The target is antibiotic biosynthesis monooxygenase.

Target sequence: MITVSNRIPVHPDHSEAFEKRFQERLGLVDKMDGFIAYRLLRPTKEDQPYVVLTFWESEEKFRAWTSSDEFREQHKKERTLGPEAFTGPVQLEVHEIAQESGATLS

Starting minibinder sequence: SSKEELIKFLKSRGERIAEFLMEGGDSKEAYELFEEFMEILEEILKEAKDDKELREVAQNAMFTLYFILDLVYEEENQ

Folding the sequences together gives this model.
């Protein structure tokens, strides 16, 4: 089991617009083979990023999705978030889950 | 080595395109750069079947750029 994290530094004044971008997308990735869970993590301090966190059965399953037609099928539209919404670059991180314990969160 | 140089190219080019997308550059130019780079990445994935490191670099670039594109642009109603 792995986690995939996109760390997005978002200006606090644009947090609501940013979170709205993800509300309608939850149903698309949830259907992918090997997908386990999704979490959108809101920073508790202004100098911390948002984290879009996904859990996958394996790195192979995640990378099969990123190479799929389902992932790449998009129609380009008008820009909804301008450069003023972001305070830095997006950073991708991939981790294996080495240990876990506790109750399943729902 | 030529592999190390290719990896540096892929990372640097990917970062430049990511900056262009995030900074609100001309959307036609941004899409042209993005699509051209996707073709390069697809060719690398086709050619690098046994090179896990190179394939992983290409896949990370592809995922990050698609993620950014989807983040800053809204889908059409279809």
């Amino acid at each position: 089991m792995i986690t995939v994290s996109n760390r997005i530094p978002v200006h606090p004044d644009h947090s609501e617009a940013f979170e709205k971008r993800f509300q309608e997308r939850l149903g698309l990735v949830d259907k992918m083979d090997g997908f386990i869970a999704y979490r959108l993590l809101r920073p508790t301090k202004e100098d911390q990023p948002y984290v879009v966190l996904t859990f996958w059965e394996s790195e192979e399953k995640f990378r099969a999705w990123t190479s799929s037609d389902e992932f790449r099928e998009q129609h380009k539209k008008e820009r909804t978030l301008g450069p003023e919404a972001f305070t830095g670059p997006v950073q991708l991180e991939v981790h294996e889950i080495a240990q876990e314990s506790g109750a399943t969160l729902s | 080595s030529s592999k190390e140089e290719l990896i540096k190219f892929l990372k640097s080019r990917g970062e430049r395109i990511a900056e262009f997308l995030m900074e609100g550059g001309d959307s036609k130019e941004a899409y042209e750069l993005f699509e051209e780079f996707m073709e390069i990445l697809e060719e690398i994935l086709k050619e690098a079947k046994d090179d896990k490191e190179l394939r992983e670099v290409a896949q990370n670039a592809m995922f990050t750029l698609y993620f950014i594109l989807d983040l800053v642009y809204e889908e059409e109603n279809q």

Every structure and effect described here is computed rather than measured.

## Trial 1: Position 66

When introduced into the starting binder, p.Tyr66Lys improves predicted binding. In binder helix 3, tyrosine lies against target Phe71, Arg72 and Gln74. Lysine keeps only the Phe71 contact and approaches the target's like-charged Lys77, so the benefit may be indirect: binder Glu35 gains a hydrogen bond to target Gln74. The replacement is kept.

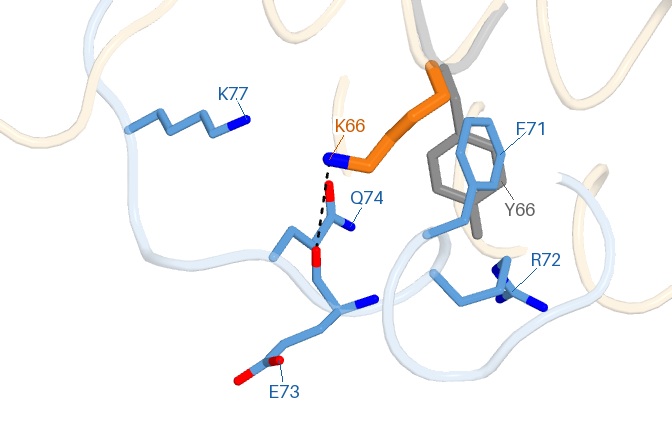
Binder p.Tyr66Lys, old side chain gray and new orange, with target Phe71, Arg72, Gln74 and Lys77 in blue. Here and below, any dashes link polar atoms that lie close in one sampled model; some don't hold up in repeat predictions, and the text doesn't count them.

## Trial 2: Position 73

Incorporating p.Tyr73Lys is expected to reduce affinity sharply relative to the best design so far. Tyrosine, in the binder's tail, rests against target Lys77, Glu78 and Arg79. The variant cannot be placed reliably, but lysine plausibly suits this mostly positive stretch poorly. Tyr73 stays.

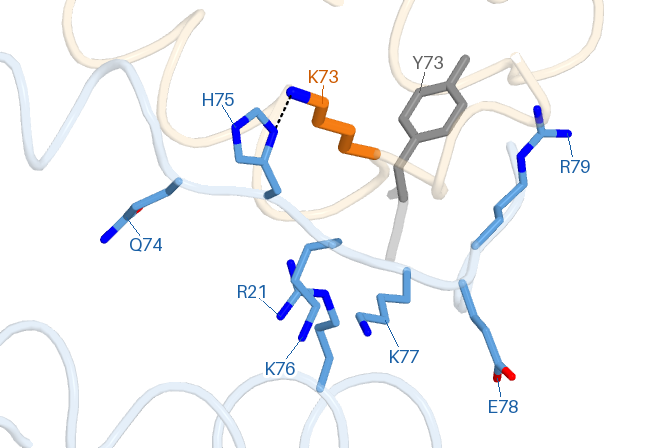
Binder p.Tyr73Lys with target Arg21, Lys77, Glu78 and Arg79.

## Trial 3: Position 75

Through p.Glu75Asp a tail side chain is shortened, and predicted affinity rises. Both acids touch target His75 and Lys77, so local contacts do not explain the gain, although binder Leu71 adds packing against target Arg21. Asp75 is carried forward.

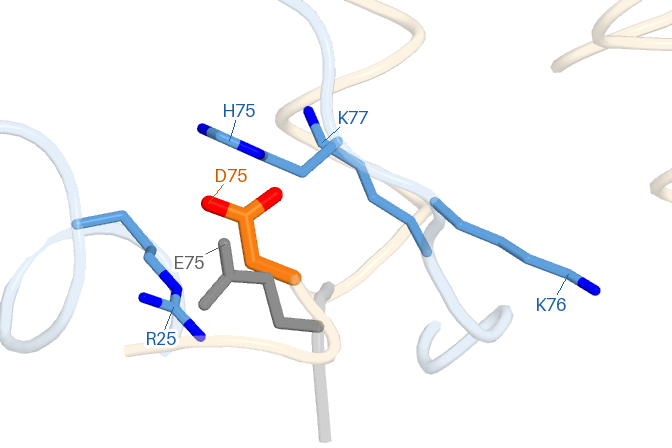
Binder p.Glu75Asp with target His75 and Lys77.

## Trial 4: Positions 63, 71 and 73

The combination p.Phe63Tyr + p.Leu71Ala + p.Tyr73His seems to diminish modelled affinity greatly. In helix 3, Tyr63 keeps phenylalanine's contacts but brings a hydroxyl into a largely nonpolar pocket, while Ala71 scarcely reaches target Phe18, Phe22 and Leu81, against which leucine packs. Binder His73 loses a hydrogen bond to target Arg79. Any of these could contribute, and none is kept.

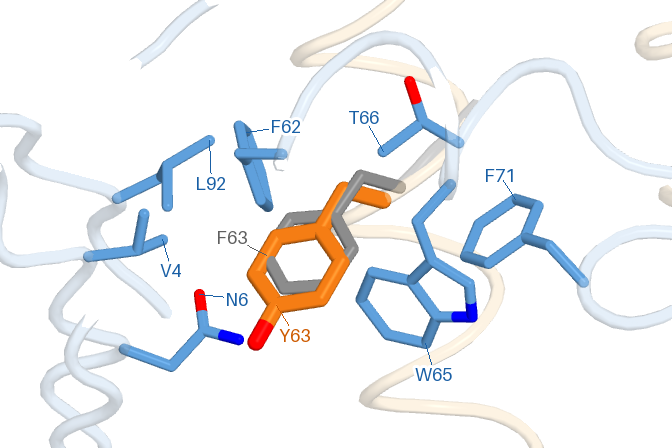
Binder p.Phe63Tyr with target Val4, Asn6, Phe62, Trp65 and Phe71.

## Trial 5: Positions 23, 66 and 73

When introduced together, p.Glu23Asp + p.Lys66Met + p.Tyr73His severely impair predicted binding. Beforehand, Glu23 in binder helix 1 only grazes target Pro83, whereas Lys66 and Tyr73 hydrogen-bond to the target's Glu73 backbone and Arg79, respectively. Histidine at 73 recurs from trial 4, but without a dependable structure the cause remains open. The set is discarded.

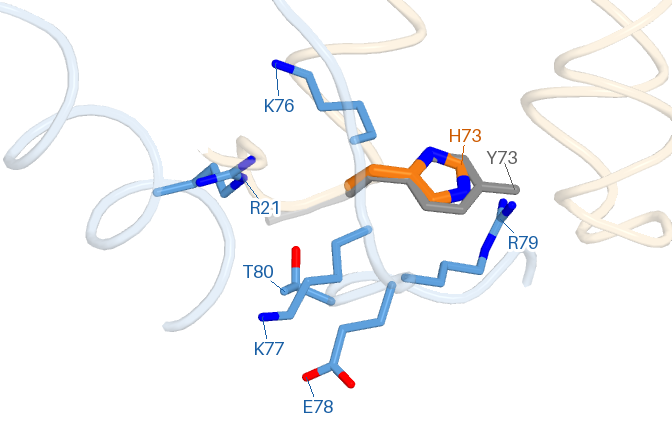
Binder p.Tyr73His with target Arg21, Lys77, Glu78 and Arg79.

## Trial 6: Positions 56, 63, 67 and 73

Incorporating p.Glu56Arg + p.Phe63Val + p.Phe67Met + p.Tyr73Ala is predicted to reduce affinity. Arg56 in helix 3 forms a salt bridge with target Glu59. However, Val63 loses target Val4 and Trp65, Met67 loses target Val52 and Val90, and Ala73 almost leaves the interface. Removing three aromatic rings probably outweighs the new charge pair, and all four replacements are dropped.

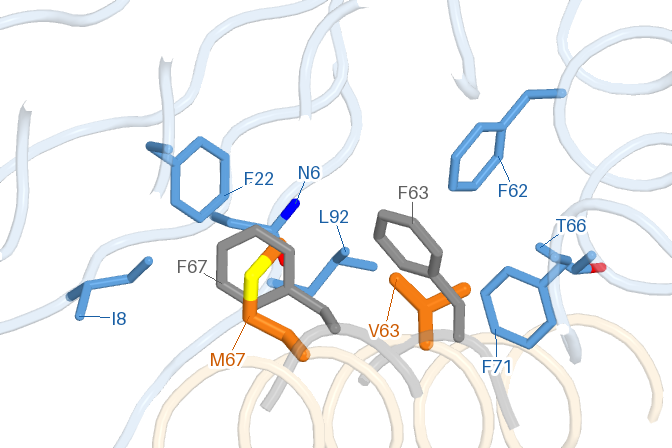
Binder p.Phe63Val + p.Phe67Met with target Ile8, Phe22, Phe62 and Phe71.

## Trial 7: Position 59

Through p.Gln59Ser helix 3 is modified, and computed affinity rises. Glutamine hydrogen-bonds to target Ser67; serine bonds instead to target Arg63 and Thr66 while preserving the packing against Arg63. A short hydroxyl side chain apparently fits this target helix well, and Ser59 is adopted.

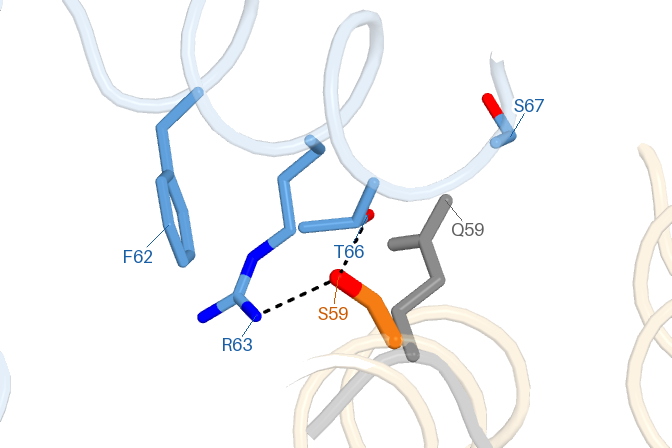
Binder p.Gln59Ser with target Arg63, Thr66 and Ser67.

## Trial 8: Position 67

On its own, p.Phe67Met seems to diminish predicted affinity. The binder's ring spans target strand residues Asn6, Ile8, Val52 and Val90, plus helical Phe22. Methionine loses Phe22 and Val52, suggesting that a slender, flexible chain fills this pocket less fully. Phe67 stays.

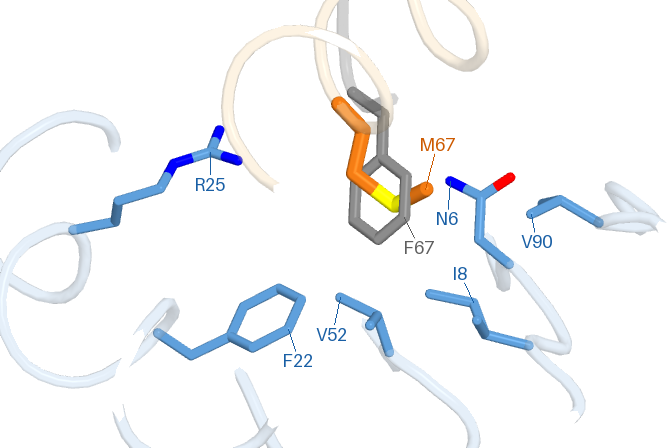
Binder p.Phe67Met with target Asn6, Ile8, Phe22, Val52 and Val90.

## Trial 9: Position 66

When introduced into the best design so far, p.Lys66Ile greatly impairs modelled binding. Isoleucine touches target Phe71, Arg72 and Gln74, as the original tyrosine does. Lysine's hydrogen bond to the target Glu73 backbone disappears, along with that between binder Glu35 and target Gln74. These polar links seem more valuable than added packing, and Lys66 remains.

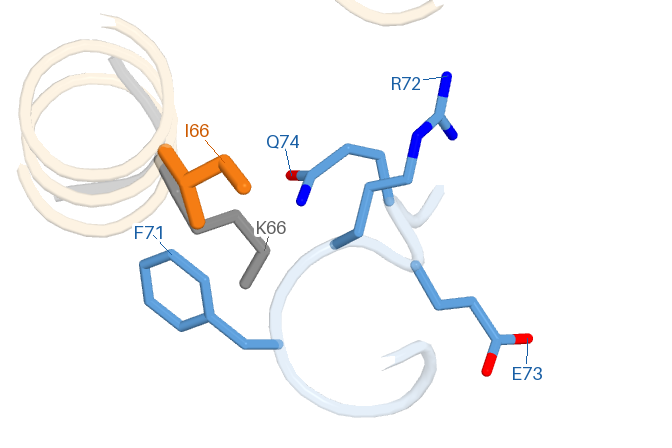
Binder p.Lys66Ile with target Phe71, Arg72, Glu73 and Gln74.

## Trial 10: Position 59

Incorporating p.Ser59Arg is expected to reduce affinity steeply. The hydroxyl that bonds to target Arg63 and Thr66 gives way to a long, positive side chain. No trustworthy arrangement of the complex emerges, so crowding and repulsion by Arg63 are only possibilities. Ser59 is retained.

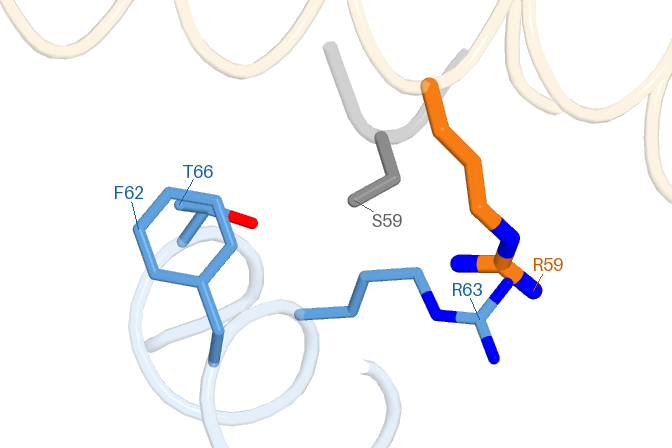
Binder p.Ser59Arg with target Phe62, Arg63 and Thr66.

## Trial 11: Position 63

Through p.Phe63Val alone the binder is modified, and its predicted affinity falls. Phenylalanine nestles among target Val4, Phe62, Trp65, Thr66, Phe71 and Leu92, of which valine reaches only Phe62 and Leu92. The pocket appears to need size as well as hydrophobicity. Phe63 stays.

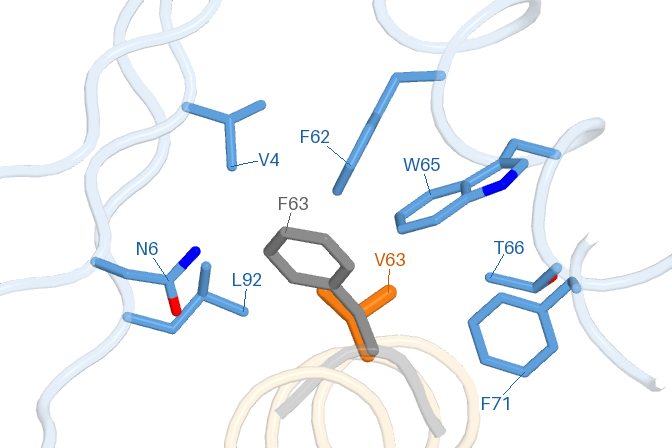
Binder p.Phe63Val with target Val4, Phe62, Trp65, Phe71 and Leu92.

## Trial 12: Positions 18, 42, 60 and 62

The combination p.Ala18Gln + p.Glu42Phe + p.Asn60Asp + p.Met62Ala seems to enhance computed affinity. In helix 1, Gln18 adds a hydrogen bond to the target Val90 backbone. In helix 2, Phe42 gives up a salt bridge to target Arg72 but extends its packing to target Ser67 and Phe71. In helix 3, Asp60 turns a hydrogen bond with target Arg63 into a salt bridge, while Ala62 largely withdraws from target Phe71. All four are kept, though their contributions cannot be separated.

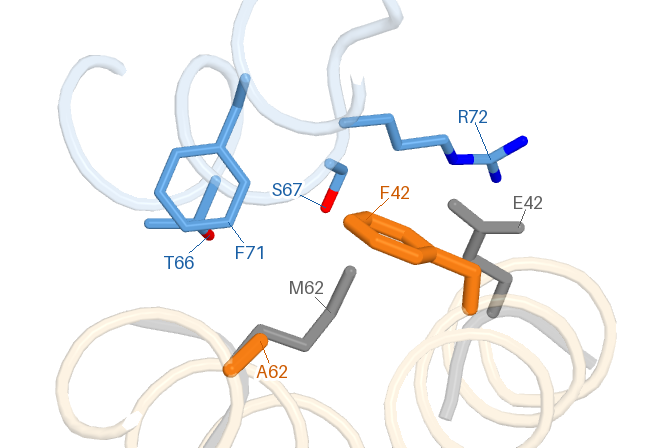
Binder p.Glu42Phe + p.Met62Ala with target Ser67, Phe71 and Arg72.

## Trial 13: Position 56

When introduced alone, p.Glu56Arg has essentially no effect on predicted binding. Glutamate sits near the target's like-charged Glu59; arginine pairs with that residue but comes close to target Arg63. One repulsion may simply replace another, and Glu56 remains.

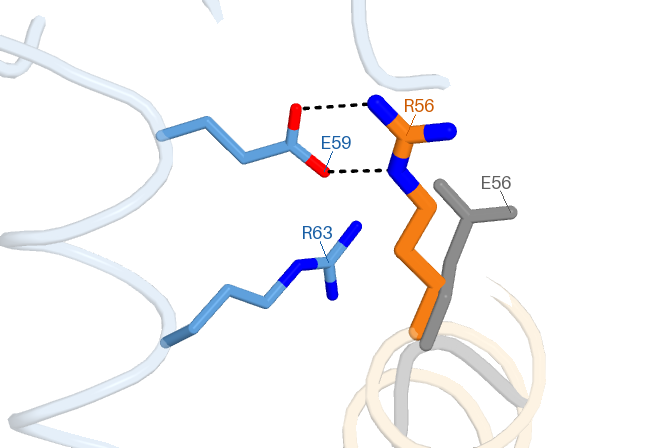
Binder p.Glu56Arg with target Glu59 and Arg63.

## Trial 14: Positions 15, 60, 63 and 67

Incorporating p.Glu15Lys + p.Asp60Asn + p.Phe63Val + p.Phe67Met is predicted to reduce affinity. Position 15 in helix 1 makes no lasting target contact either way, and Asn60 reverts from a salt bridge to a hydrogen bond with target Arg63. Val63 loses target Val4 and Trp65, and Met67 loses target Val90. These last two replacements are each unfavorable alone and probably contribute here. None of the four is kept.

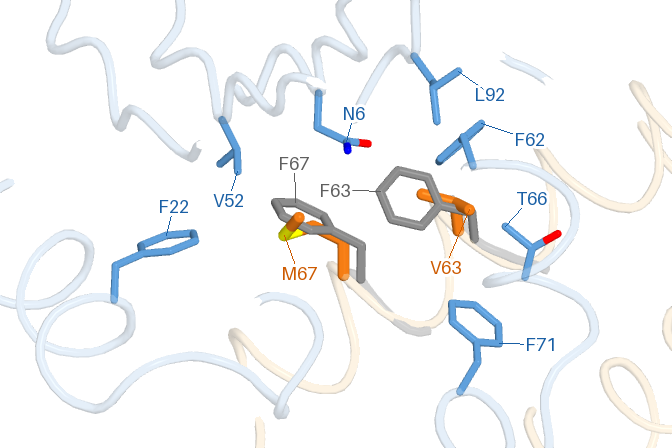
Binder p.Phe63Val + p.Phe67Met with target Phe22, Val52, Phe62 and Phe71.

## Trial 15: Positions 23, 69 and 74

Through p.Glu23Lys + p.Leu69Tyr + p.Glu74Asp the binder is modified, and its modelled affinity rises. Position 23 remains peripheral. Where Leu69 in helix 3 merely brushes target Gln74, tyrosine lies against it and target Lys77, hydrogen-bonding to the latter's backbone. In the tail, Asp74 keeps the backbone hydrogen bond with target Glu78 and adds a salt bridge to target Arg21. Binder Ser27 also gains hydrogen bonds to target Glu78 and Arg79, although helix 1 loses some. The benefit may be shared, and all three replacements are carried forward.

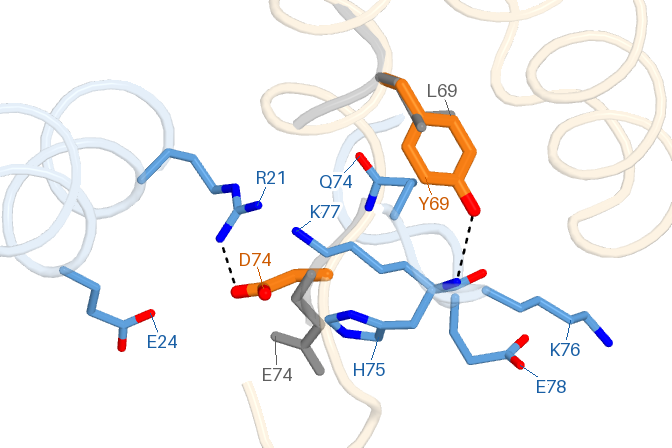
Binder p.Leu69Tyr + p.Glu74Asp with target Arg21, Gln74, Lys77 and Glu78.

## Trial 16: Position 43

The replacement p.Glu43Ala seems to leave predicted affinity intact. Neither side chain at this helix 2 position consistently touches the target, which probably explains the tolerance. Glu43 stays.

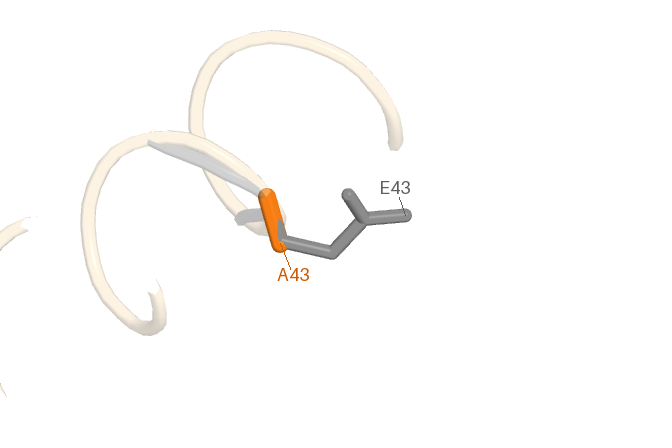
Binder p.Glu43Ala, with no target residue near enough to draw.

## Trial 17: Position 56

When introduced into the best design so far, p.Glu56Arg has no appreciable effect on computed binding. As in trial 13, attraction to target Glu59 may be offset by repulsion from target Arg63. The replacement is set aside.

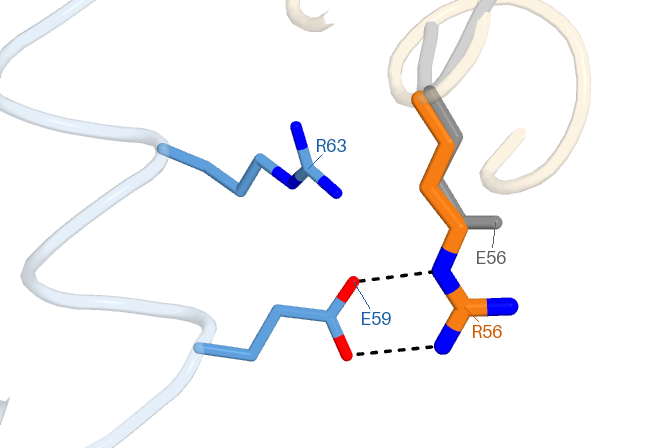
Binder p.Glu56Arg beside target Glu59 and Arg63.

## Trial 18: Position 63

Incorporating p.Phe63Val is expected to reduce affinity. Valine retains target Phe62, Thr66, Phe71 and Leu92 but misses Val4 and Trp65, as in every trial containing it. Incomplete filling of the pocket is again the likely cause, and Phe63 is retained.

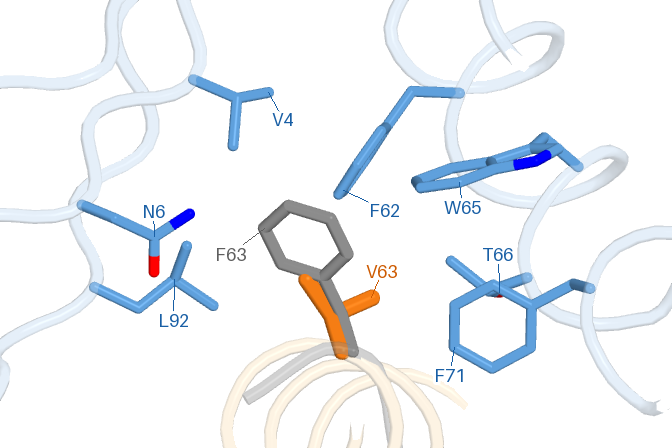
Binder p.Phe63Val with target Val4, Phe62, Trp65 and Leu92.

## What the predictions favor

The best design overall carries p.Ala18Gln + p.Glu23Lys + p.Glu42Phe + p.Gln59Ser + p.Asn60Asp + p.Met62Ala + p.Tyr66Lys + p.Leu69Tyr + p.Glu74Asp + p.Glu75Asp and is predicted to bind far better than the start.

Final sequence: SSKEELIKFLKSRGERIQEFLMKGGDSKEAYELFEEFMEILFEILKEAKDDKELREVASDAAFTLKFIYDLVYDDENQ

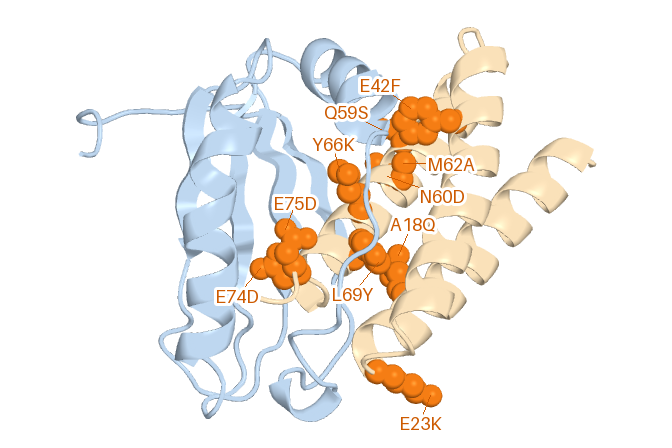
The final complex, target pale blue and binder pale orange, with side chains that differ from the start as orange spheres.

The predictions favor a binder whose third helix fills the target's nonpolar pockets with Phe63 and Phe67, probably supported by Leu71, and whose tail lays Tyr73 along the target loop from Lys77 to Arg79. Around this core they prefer a small hydrogen-bonding serine at binder position 59, lysine at 66 and the shorter acid at 75. Aromatic residues at binder positions 42 and 69, glutamine at 18, and aspartates at 60 and 74 facing target arginines also appear useful, but are supported only in combinations.

The changes to avoid, by these predictions, are removing the binder's rings at 63, 67 or 73, placing arginine at 59, and using isoleucine or tyrosine at 66. Reversing the charge at 56 or trimming the side chain at 43 offers no evident advantage.